# Designing an antibody against an LprI-like protein

Our target is the lysozyme inhibitor LprI-like N-terminal domain-containing protein from Azospirillaceae: MSGARKEPNMRCLSAMMLVILFGITPAYADDCENAVDQAAMNTCAAEAYAQADKQLNERYKEVMATLDPARQDALKQAQRDWIKYRDSHCKAEAAAVQGGTMYGAVLNACLAETTKDRVEKLK

We start from this antibody Fv, its heavy (H:) and light (L:) chains each numbered sequentially: VH: QVQLKESGPGLVQPSQTLSLTCTVSGFSLTDYSVNWVRQATGRGLEWMGGVNYVGKTDYNSALKSRLTITRDTSKSQVFLKMHSLQSEDTATYYCARGARFGGAPAIGLDAWGQGTTVTVSS VL: DIQMTQSPASLSASLGETVTIECRASEDFFFRLAWYQQKPGKSPQLLIYNVDDLHTGVPSRFSGSGSGTQYSLKINSLQSEDVASYFCQHKLDGKYTFGGGTKLELK

Structure prediction before any mutation:
Amino acid sequence: MSGARKEPNMRCLSAMMLVILFGITPAYADDCENAVDQAAMNTCAAEAYAQADKQLNERYKEVMATLDPARQDALKQAQRDWIKYRDSHCKAEAAAVQGGTMYGAVLNACLAETTKDRVEKLK
Amino acid sequence: QVQLKESGPGLVQPSQTLSLTCTVSGFSLTDYSVNWVRQATGRGLEWMGGVNYVGKTDYNSALKSRLTITRDTSKSQVFLKMHSLQSEDTATYYCARGARFGGAPAIGLDAWGQGTTVTVSS
Amino acid sequence: DIQMTQSPASLSASLGETVTIECRASEDFFFRLAWYQQKPGKSPQLLIYNVDDLHTGVPSRFSGSGSGTQYSLKINSLQSEDVASYFCQHKLDGKYTFGGGTKLELK
């Protein structure tokens, strides 16, 4: 049963929705487990994504500095494709609550989790 | 229909404070960012600052010391307050909608007001 | 802050020509680039975001490209309604920066 690895964000989204509601968290949601209302959850998720995005930009610069030109070009294309994947994946994850007050929090939590995973995988 | 409209004084004296209001309709301030951009006659666009869907503000570093952006989500209004006006602050001031929920795609400013012209003269 | 250099500052071209406008950044901003069109006397309008994604209603004769610090806006088969000023813009860490603009005129 490898569905969890193929769809880590579907598993993460389900856990994040439960975790946000009940305070059971992955590492990024640890900063959000003490959020007591929807406004606090929205703010925390937005900040978690902003932090993860900054970390990714820093890691990307570090990796690019180690690569020859051909590998730099390949990484640029891979990163561009990954960003498009991340954005559409997380919109799909949040679709279950589209139009609701949780949409922004669920979307940004997915973006934060997925972006942190990418930071760990860039070498 | 998404709309943004700037309002405020057209003429202000040097050293005074500028107060502008952006009134939005067709979207919620709790969903989208709103940004202020100005343009002096015959010049380029200058981003001044903005407020995101959770109320976090960001400012152009050159203007930050004299600029405050606030909002009232229940009235669908965003406010710009800039003190210590100089003649160089004469410009058309726009408000513009940014990305939904902080902008997972690197989103530009996808809806703009018509702009309001502010002249700073003695 | 990232500095943006846009070239050329002005451009004259004939109907039906293909034109290219360049935007260069002082450092990589990781595909967070948009293009705007401002017709005379009007507010700016978004053309392209994410380097090459067309905004709703933008004709397919507009295209964007680039990576790293170098980006381009291309207008195929120039039409009279394309007479405008064009601006690139990046966003990084919640802050926006515009290029200096390119004024496009007909010959």
């Amino acid at each position: 049963m490898s569905g969890a690895r193929k769809e880590p964000n579907m598993r993460c989204l389900s856990a994040m929705m439960l975790v946000i509601l009940f305070g059971i968290t992955p590492a990024y949601a640890d900063d959000c487990e003490n959020a007591v209302d929807q406004a606090a959850m929205n703010t925390c998720a937005a900040e978690a994504y902003a932090q993860a995005d900054k970390q990714l930009n820093e890691r990307y610069k570090e990796v690019m500095a180690t690569l020859d030109p051909a590998r730099q070009d390949a990484l640029k294309q891979a990163q561009r494709d990954w960003i498009k994947y991340r954005d559409s994946h997380c919109k799909a994850e949040a679709a279950a609550v589209q139009g609701g007050t949780m949409y922004g929090a669920v979307l940004n939590a997915c973006l934060a989790e997925t972006t942190k995973d990418r930071v760990e995988k860039l070498k | 229909q998404v709309q943004l409209k700037e309002s405020g004084p057209g003429l202000v004296q040097p050293s005074q404070t500028l107060s502008l209001t952006c009134t939005v309709s067709g979207f919620s301030l709790t969903d989208y960012s709103v940004n202020w951009v100005r343009q002096a006659t015959g010049r380029g666009l200058e981003w001044m600052g903005g407020v995101n869907y959770v109320g976090k503000t960001d400012y152009n570093s050159a203007l930050k010391s004299r600029l405050t952006i606030t909002r009232d989500t229940s009235k669908s209004q965003v406010f710009l307050k800039m003190h210590s006006l100089q003649s160089e602050d004469t410009a058309t001031y726009y408000c513009a909608r940014g990305a939904r929920f902080g902008g997972a795609p690197a989103i530009g400013l996808d809806a703009w007001g018509q702009g309001t012209t502010v002249t700073v003269s003695s | 802050d990232i500095q943006m250099t846009q070239s050329p500052a002005s451009l004259s071209a004939s109907l039906g020509e293909t034109v290219t406008i360049e935007c260069r950044a002082s450092e990589d901003f990781f595909f967070r680039l948009a293009w705007y069109q401002q017709k005379p006397g009007k507010s700016p309008q978004l053309l392209i975001y994410n380097v090459d994604d067309l905004h709703t209603g933008v004709p397919s004769r507009f295209s964007g490209s680039g990576s790293g610090t170098q980006y381009s806006l291309k207008i195929n088969s120039l039409q009279s309604e394309d007479v405008a000023s064009y601006f690139c813009q990046h966003k990084l860490d919640g802050k926006y920066t515009f290029g200096g603009g390119t004024k496009l005129e007909l010959k």

Every structure and binding effect described here is a computed prediction, not a measurement.

## CDR-H3 and CDR-L1

Round 1 combines H:Ala104→Pro in CDR-H3 with L:Arg32→Lys in CDR-L1. The alanine rests on target Leu111, and the arginine forms a salt bridge with target Asp53. Here's what the pair does: it raises predicted affinity, so it becomes our baseline.

Lysine keeps the bridge, and proline adds target Asp87. Elsewhere, framework L:Ser67 meets target Lys76, while H:Val54 leaves target Ala46. Proline may steady the loop, but we cannot credit either mutation alone.

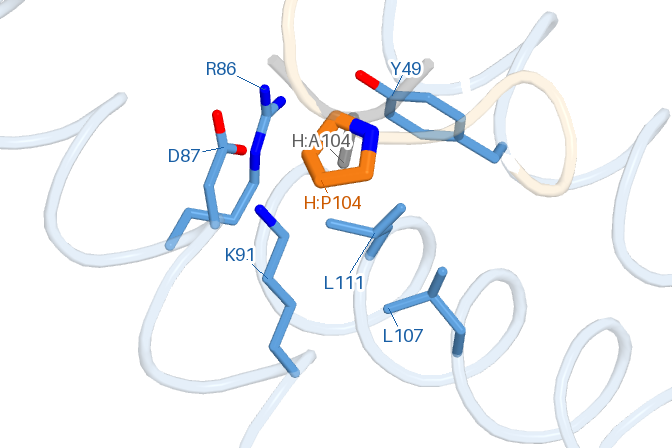
H:Ala104→Pro, with the old side chain gray, the new one orange, and target residues including Asp87, Lys91 and Leu111 blue. Throughout, dashed lines are the polar contacts of just the one model drawn; the discussion ignores those that don't recur across predictions.

Round 2 tries H:Gly102→Gln, at a CDR-H3 position with no lasting target contact. What happens to predicted binding is that it goes up, and we carry the mutation forward.

Glutamine hydrogen-bonds to the backbone of target Gly104, plausibly anchoring the loop. Next door, H:Phe101 trades target Tyr103 for Asn42, Ala46 and Asn108, although H:Tyr53 loses its hydrogen bond to Asn108.

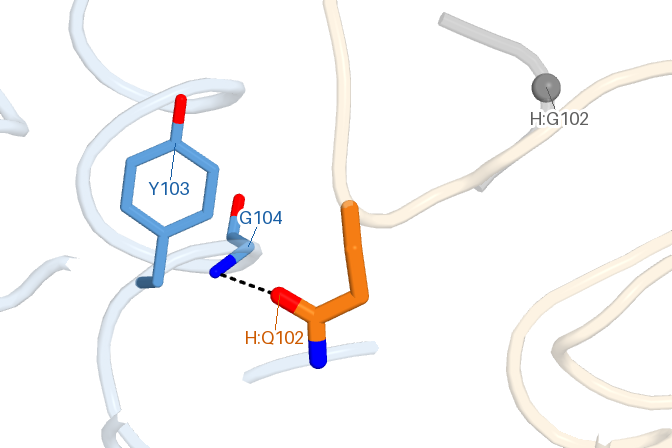
H:Gly102→Gln beside target Tyr103 and Gly104, with the old binder laid onto the new pose.

Round 3 pairs L:Glu27→Asp with L:Phe31→Arg in CDR-L1. The glutamate bridges to target Lys61, and the phenylalanine lies against target Lys76, Gln79, Arg80 and Ile83. The modelled interface is likely far worse than the baseline's.

No reliable pose emerges, so contacts cannot explain this. Arginine may be repelled by that positive patch, or aspartate may be too short.

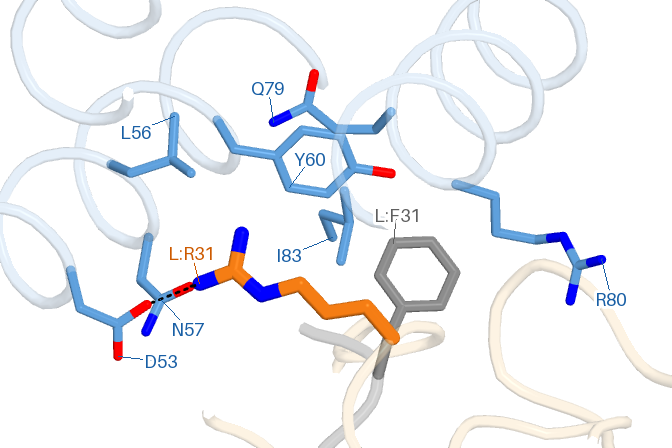
L:Phe31→Arg with target Tyr60, Gln79, Arg80 and Ile83.

Round 4 makes H:Pro105→Ser in CDR-H3, where proline sits against target Tyr49 and Leu111. In silico, this should lower affinity, so the proline stays.

Serine hydrogen-bonds to target Lys91 instead, and H:Phe101 loses its recently gained packing. A polar contact apparently does not repay the loss of proline's nonpolar fit and stiffness.

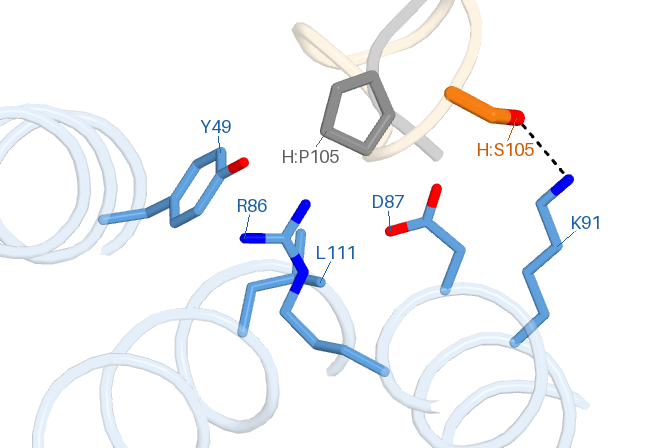
H:Pro105→Ser with target Tyr49, Lys91 and Leu111.

Round 5 changes the same proline, H:Pro105→Asp, along with L:Phe30→Thr, whose original ring covers target Asn57, Tyr60 and Lys61. For this binder, the pair is predicted to hinder binding, and we drop it.

The pose shifts. Aspartate forms a salt bridge with target Lys91, threonine finds no stable partner, and H:Phe101 slips again. Lost packing at either mutated site could be responsible.

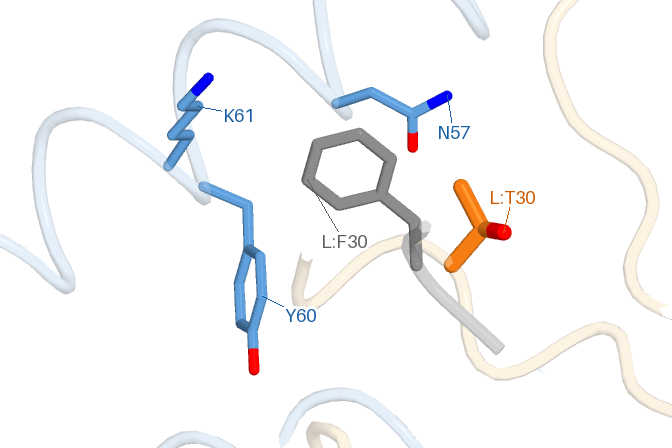
L:Phe30→Thr with target Asn57, Tyr60 and Lys61.

Round 6 joins H:Phe101→Ile to L:Asp28→Glu. The phenylalanine nestles among target Asn42, Ala46, Gly104 and Asn108, with a backbone hydrogen bond to Asn108, while the aspartate just grazes target Tyr60. Following these mutations, we expect much weaker binding than the baseline's.

The antibody cannot be placed with confidence. Removing the ring seems the likelier cause, though this round cannot separate the two.

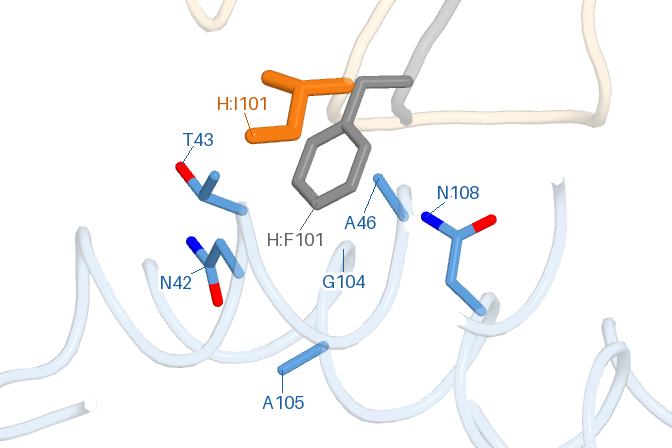
H:Phe101→Ile with target Asn42, Ala46, Gly104 and Asn108.

## The light-chain loops

Round 7 tests L:Phe31→Leu, on the target patch running from Lys76 to Ile83. Here's what it does: it leaves predicted affinity about unchanged, and the baseline keeps phenylalanine.

Leucine holds only target Arg80, and L:Asn50 loses its backbone hydrogen bond to that residue, but L:Phe29 picks up target Lys61. A fairly large hydrophobic side chain may be enough here.

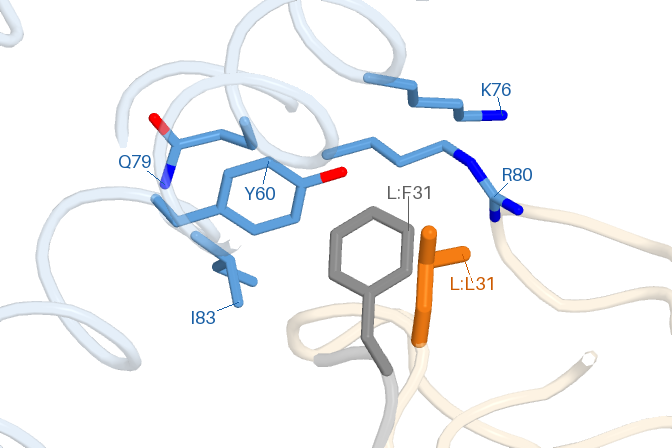
L:Phe31→Leu with target Lys76, Gln79, Arg80 and Ile83.

Round 8 takes us to CDR-L3 with L:Leu92→Phe, where leucine only brushes target Asn57. What happens to computed binding is that it stays about level, so we keep leucine.

The ring lies against target Lys54 and Asn57, and L:Asp93 gains a salt bridge to Lys54. The contacts do not explain why these additions bring no benefit.

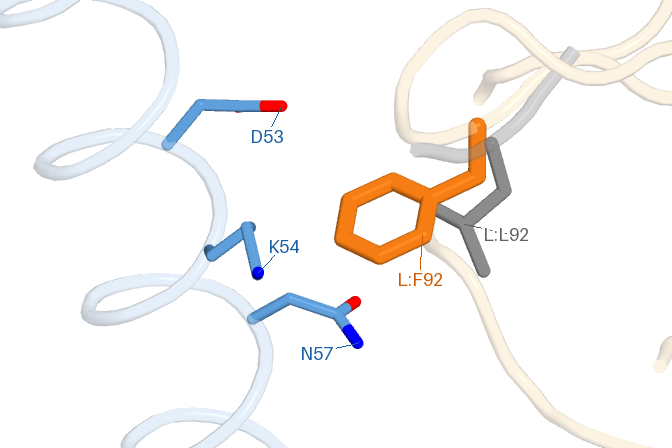
L:Leu92→Phe with target Asp53, Lys54 and Asn57.

Round 9 moves one residue along, to L:Asp93→Tyr. In the baseline, this aspartate hardly reaches target Lys54. The modelled interface is likely better, and this becomes our new baseline.

Tyrosine leans on Lys54 and hydrogen-bonds to target Asn57, while L:Asp53 in CDR-L2 gains a bridge to target Lys84. Tyrosine probably suits the spot by offering both a flat face for lysine's carbon chain and a polar group.

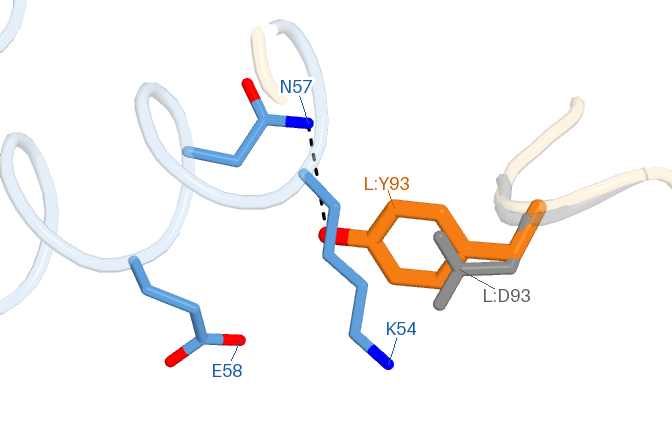
L:Asp93→Tyr with target Lys54, Asn57 and Glu58.

## Around target Asn42 and Ala46

Round 10 makes H:Phe101→Met, replacing the ring that spans target Asn42, Ala46, Gly104 and Asn108. In silico, this should lower affinity sharply, and we set it aside.

Methionine retains only Gly104, and the H:Gln102 hydrogen bond disappears. Being hydrophobic seems insufficient here, perhaps because a broad, rigid ring also positions the neighboring residue.

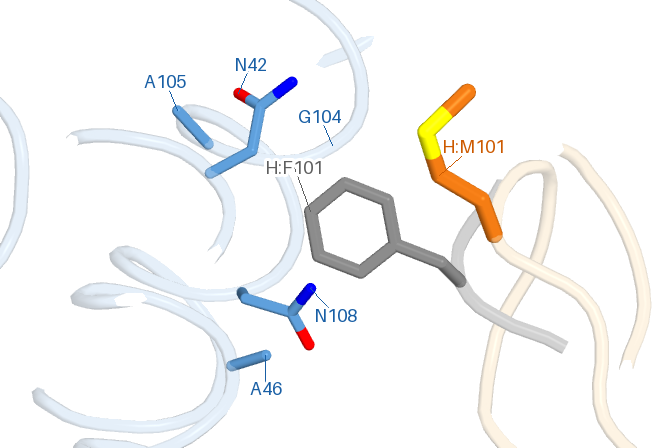
H:Phe101→Met with target Asn42, Ala46, Gly104 and Asn108.

Round 11 tries H:Val54→Gly in CDR-H2, where valine touches target Thr43. For this binder, the mutation is predicted to hinder binding severely, so valine stays.

We have no trustworthy pose to inspect. Glycine removes a small nonpolar contact and may also loosen the loop, but both explanations are conjecture.

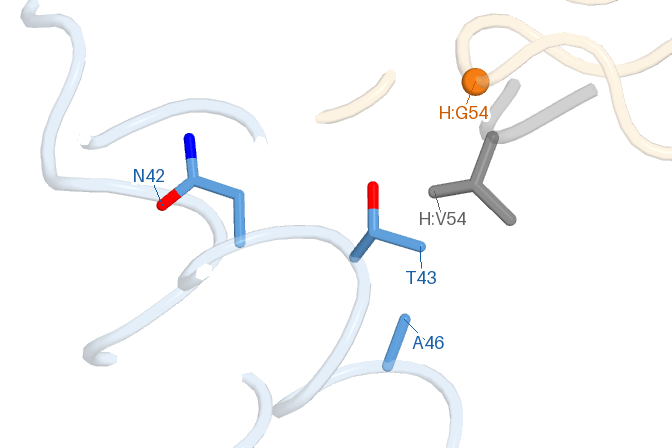
H:Val54→Gly with target Asn42, Thr43 and Ala46.

## Around target Tyr60 and Arg80

Round 12 is L:Phe30→Ile, at the ring lying across target Asn57, Tyr60 and Lys61. Following this mutation, the antibody is expected to bind far less tightly than the baseline.

Isoleucine keeps Asn57 and Tyr60 but misses Lys61. Although H:Tyr53 and H:Val54 now meet target Ala46, the hydrogen bonds from H:Gln102 and L:Asn50 vanish. A shorter, branched side chain may change how both chains sit.

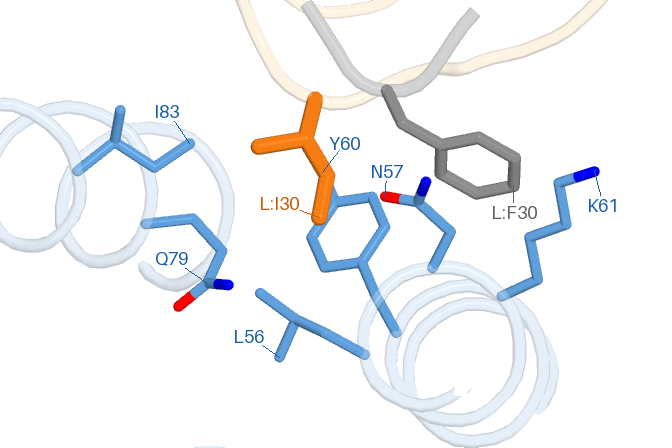
L:Phe30→Ile with target Asn57, Tyr60 and Lys61.

Round 13, L:Phe31→Gly, removes the side chain facing target Lys76, Gln79, Arg80 and Ile83. The computed interface is likely much worse than the baseline's.

No dependable pose results. Since leucine is tolerated here, we can infer a need for nonpolar bulk more than for aromaticity.

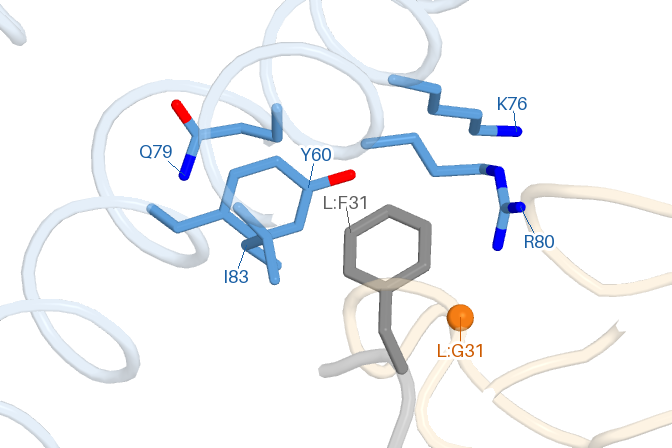
L:Phe31→Gly with target Lys76, Gln79, Arg80 and Ile83.

## The tip of CDR-H3

Round 14 brings H:Gly103→Asn, where glycine skims target Tyr103 and Leu107. What happens to predicted binding is that it goes down, so we retain glycine.

Asparagine makes only glancing contact with target Lys91 and Leu107. H:Pro104 slides from target Asp87 and Lys91 onto Tyr49, Leu107 and Leu111, and H:Gln102 loses its hydrogen bond. Glycine probably permits a loop shape that a side chain disturbs.

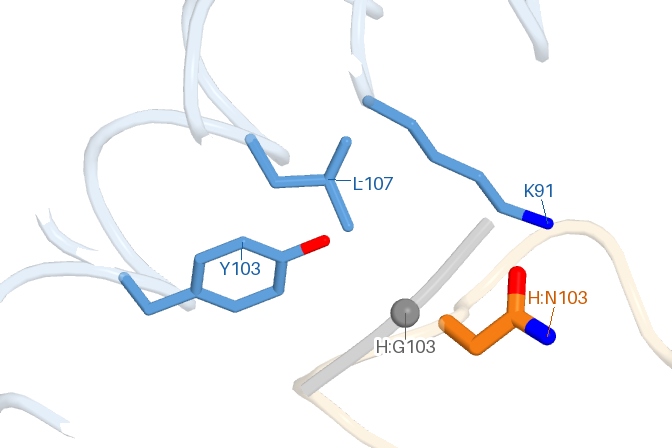
H:Gly103→Asn with target Lys91, Tyr103 and Leu107.

Round 15 tests H:Phe101→Ile alone, again among target Asn42, Ala46, Gly104 and Asn108. The predicted interface is likely far poorer than the baseline's.

Like methionine, isoleucine keeps only Gly104, and the H:Gln102 hydrogen bond goes too. Two different aliphatic side chains give the same picture, which strengthens the case for the ring.

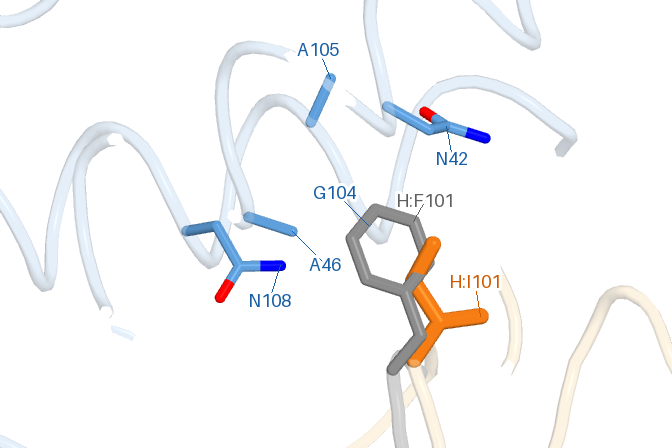
H:Phe101→Ile with target Asn42, Ala46, Gly104 and Asn108.

## CDR-L1 and CDR-H2

Round 16 tries L:Phe31→Val, where the ring meets target Arg80 and its neighbors. In silico, this should reduce affinity, and the baseline stands.

Valine makes no lasting contact. L:Phe30 moves off target Asn57 and Lys61 onto Ile83, and H:Gln102 again loses its hydrogen bond. Valine seems too short to reach a surface that leucine still can.

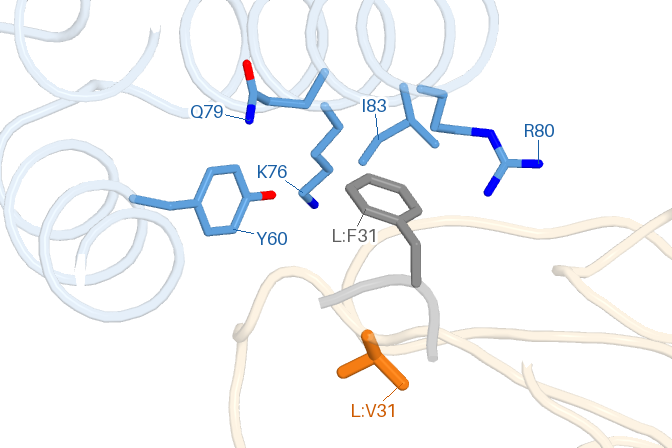
L:Phe31→Val with target Tyr60, Arg80 and Ile83.

Round 17 combines H:Tyr53→His in CDR-H2 with L:Phe31→Leu. The tyrosine lightly touches target Ala46, and the phenylalanine covers the Arg80 patch. For this binder, the pair is predicted to hinder binding greatly, and we discard it.

There is no convincing pose. Leucine alone is about neutral on an earlier baseline, so suspicion falls on histidine or on the combination, but histidine is never tested alone.

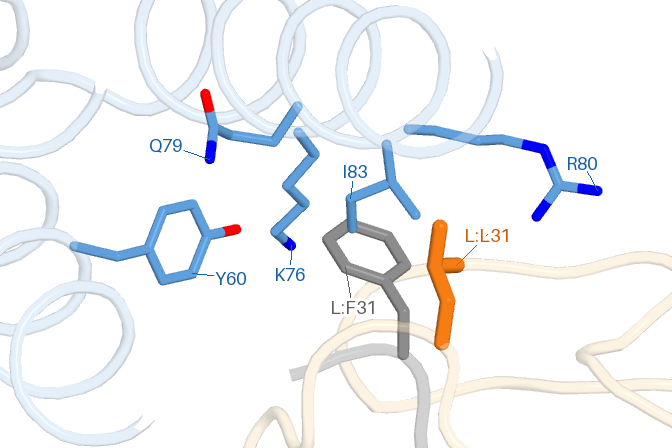
L:Phe31→Leu with target Lys76, Gln79, Arg80 and Ile83.

## The whole interface

Our best design comes from round 9. It carries H:Gly102→Gln, H:Ala104→Pro, L:Arg32→Lys and L:Asp93→Tyr, has a confidently modelled interface, and is predicted to bind far better than the start.

Its sequence is: VH: QVQLKESGPGLVQPSQTLSLTCTVSGFSLTDYSVNWVRQATGRGLEWMGGVNYVGKTDYNSALKSRLTITRDTSKSQVFLKMHSLQSEDTATYYCARGARFQGPPAIGLDAWGQGTTVTVSS VL: DIQMTQSPASLSASLGETVTIECRASEDFFFKLAWYQQKPGKSPQLLIYNVDDLHTGVPSRFSGSGSGTQYSLKINSLQSEDVASYFCQHKLYGKYTFGGGTKLELK

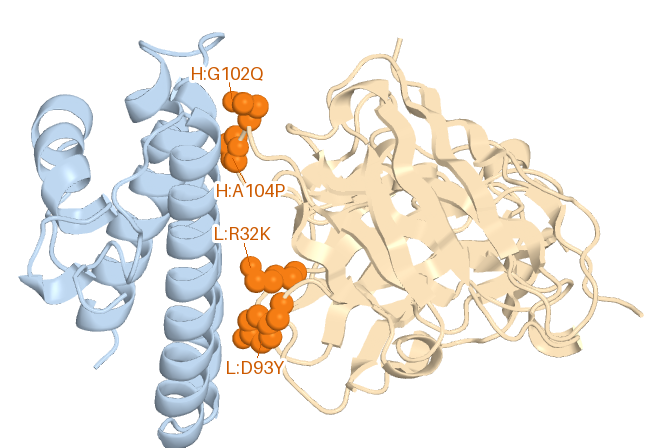
The final complex, with the target pale blue, the binder pale orange, and side chains that differ from the start as orange spheres.

So what does this target want? In CDR-H3, the predictions favor an aromatic ring at H:Phe101, a hydrogen bond from H:Gln102 to the target backbone, and a compact turn through H:Gly103, H:Pro104 and H:Pro105. In CDR-H2, they favor keeping the nonpolar H:Val54 and, less certainly, H:Tyr53.

On the light chain, they favor a ring at L:Phe30, a large hydrophobic residue at L:Phe31, and a ring that can hydrogen-bond at L:Tyr93. Complementary charges surround these: L:Lys32 faces target Asp53, while L:Asp52 and L:Asp53 face target Arg80 and Lys84.

The predictions argue against putting small residues at the nonpolar anchors, trading the packing of H:Pro105 for a polar contact, or disturbing the loop shape that lets H:Gln102 reach target Gly104.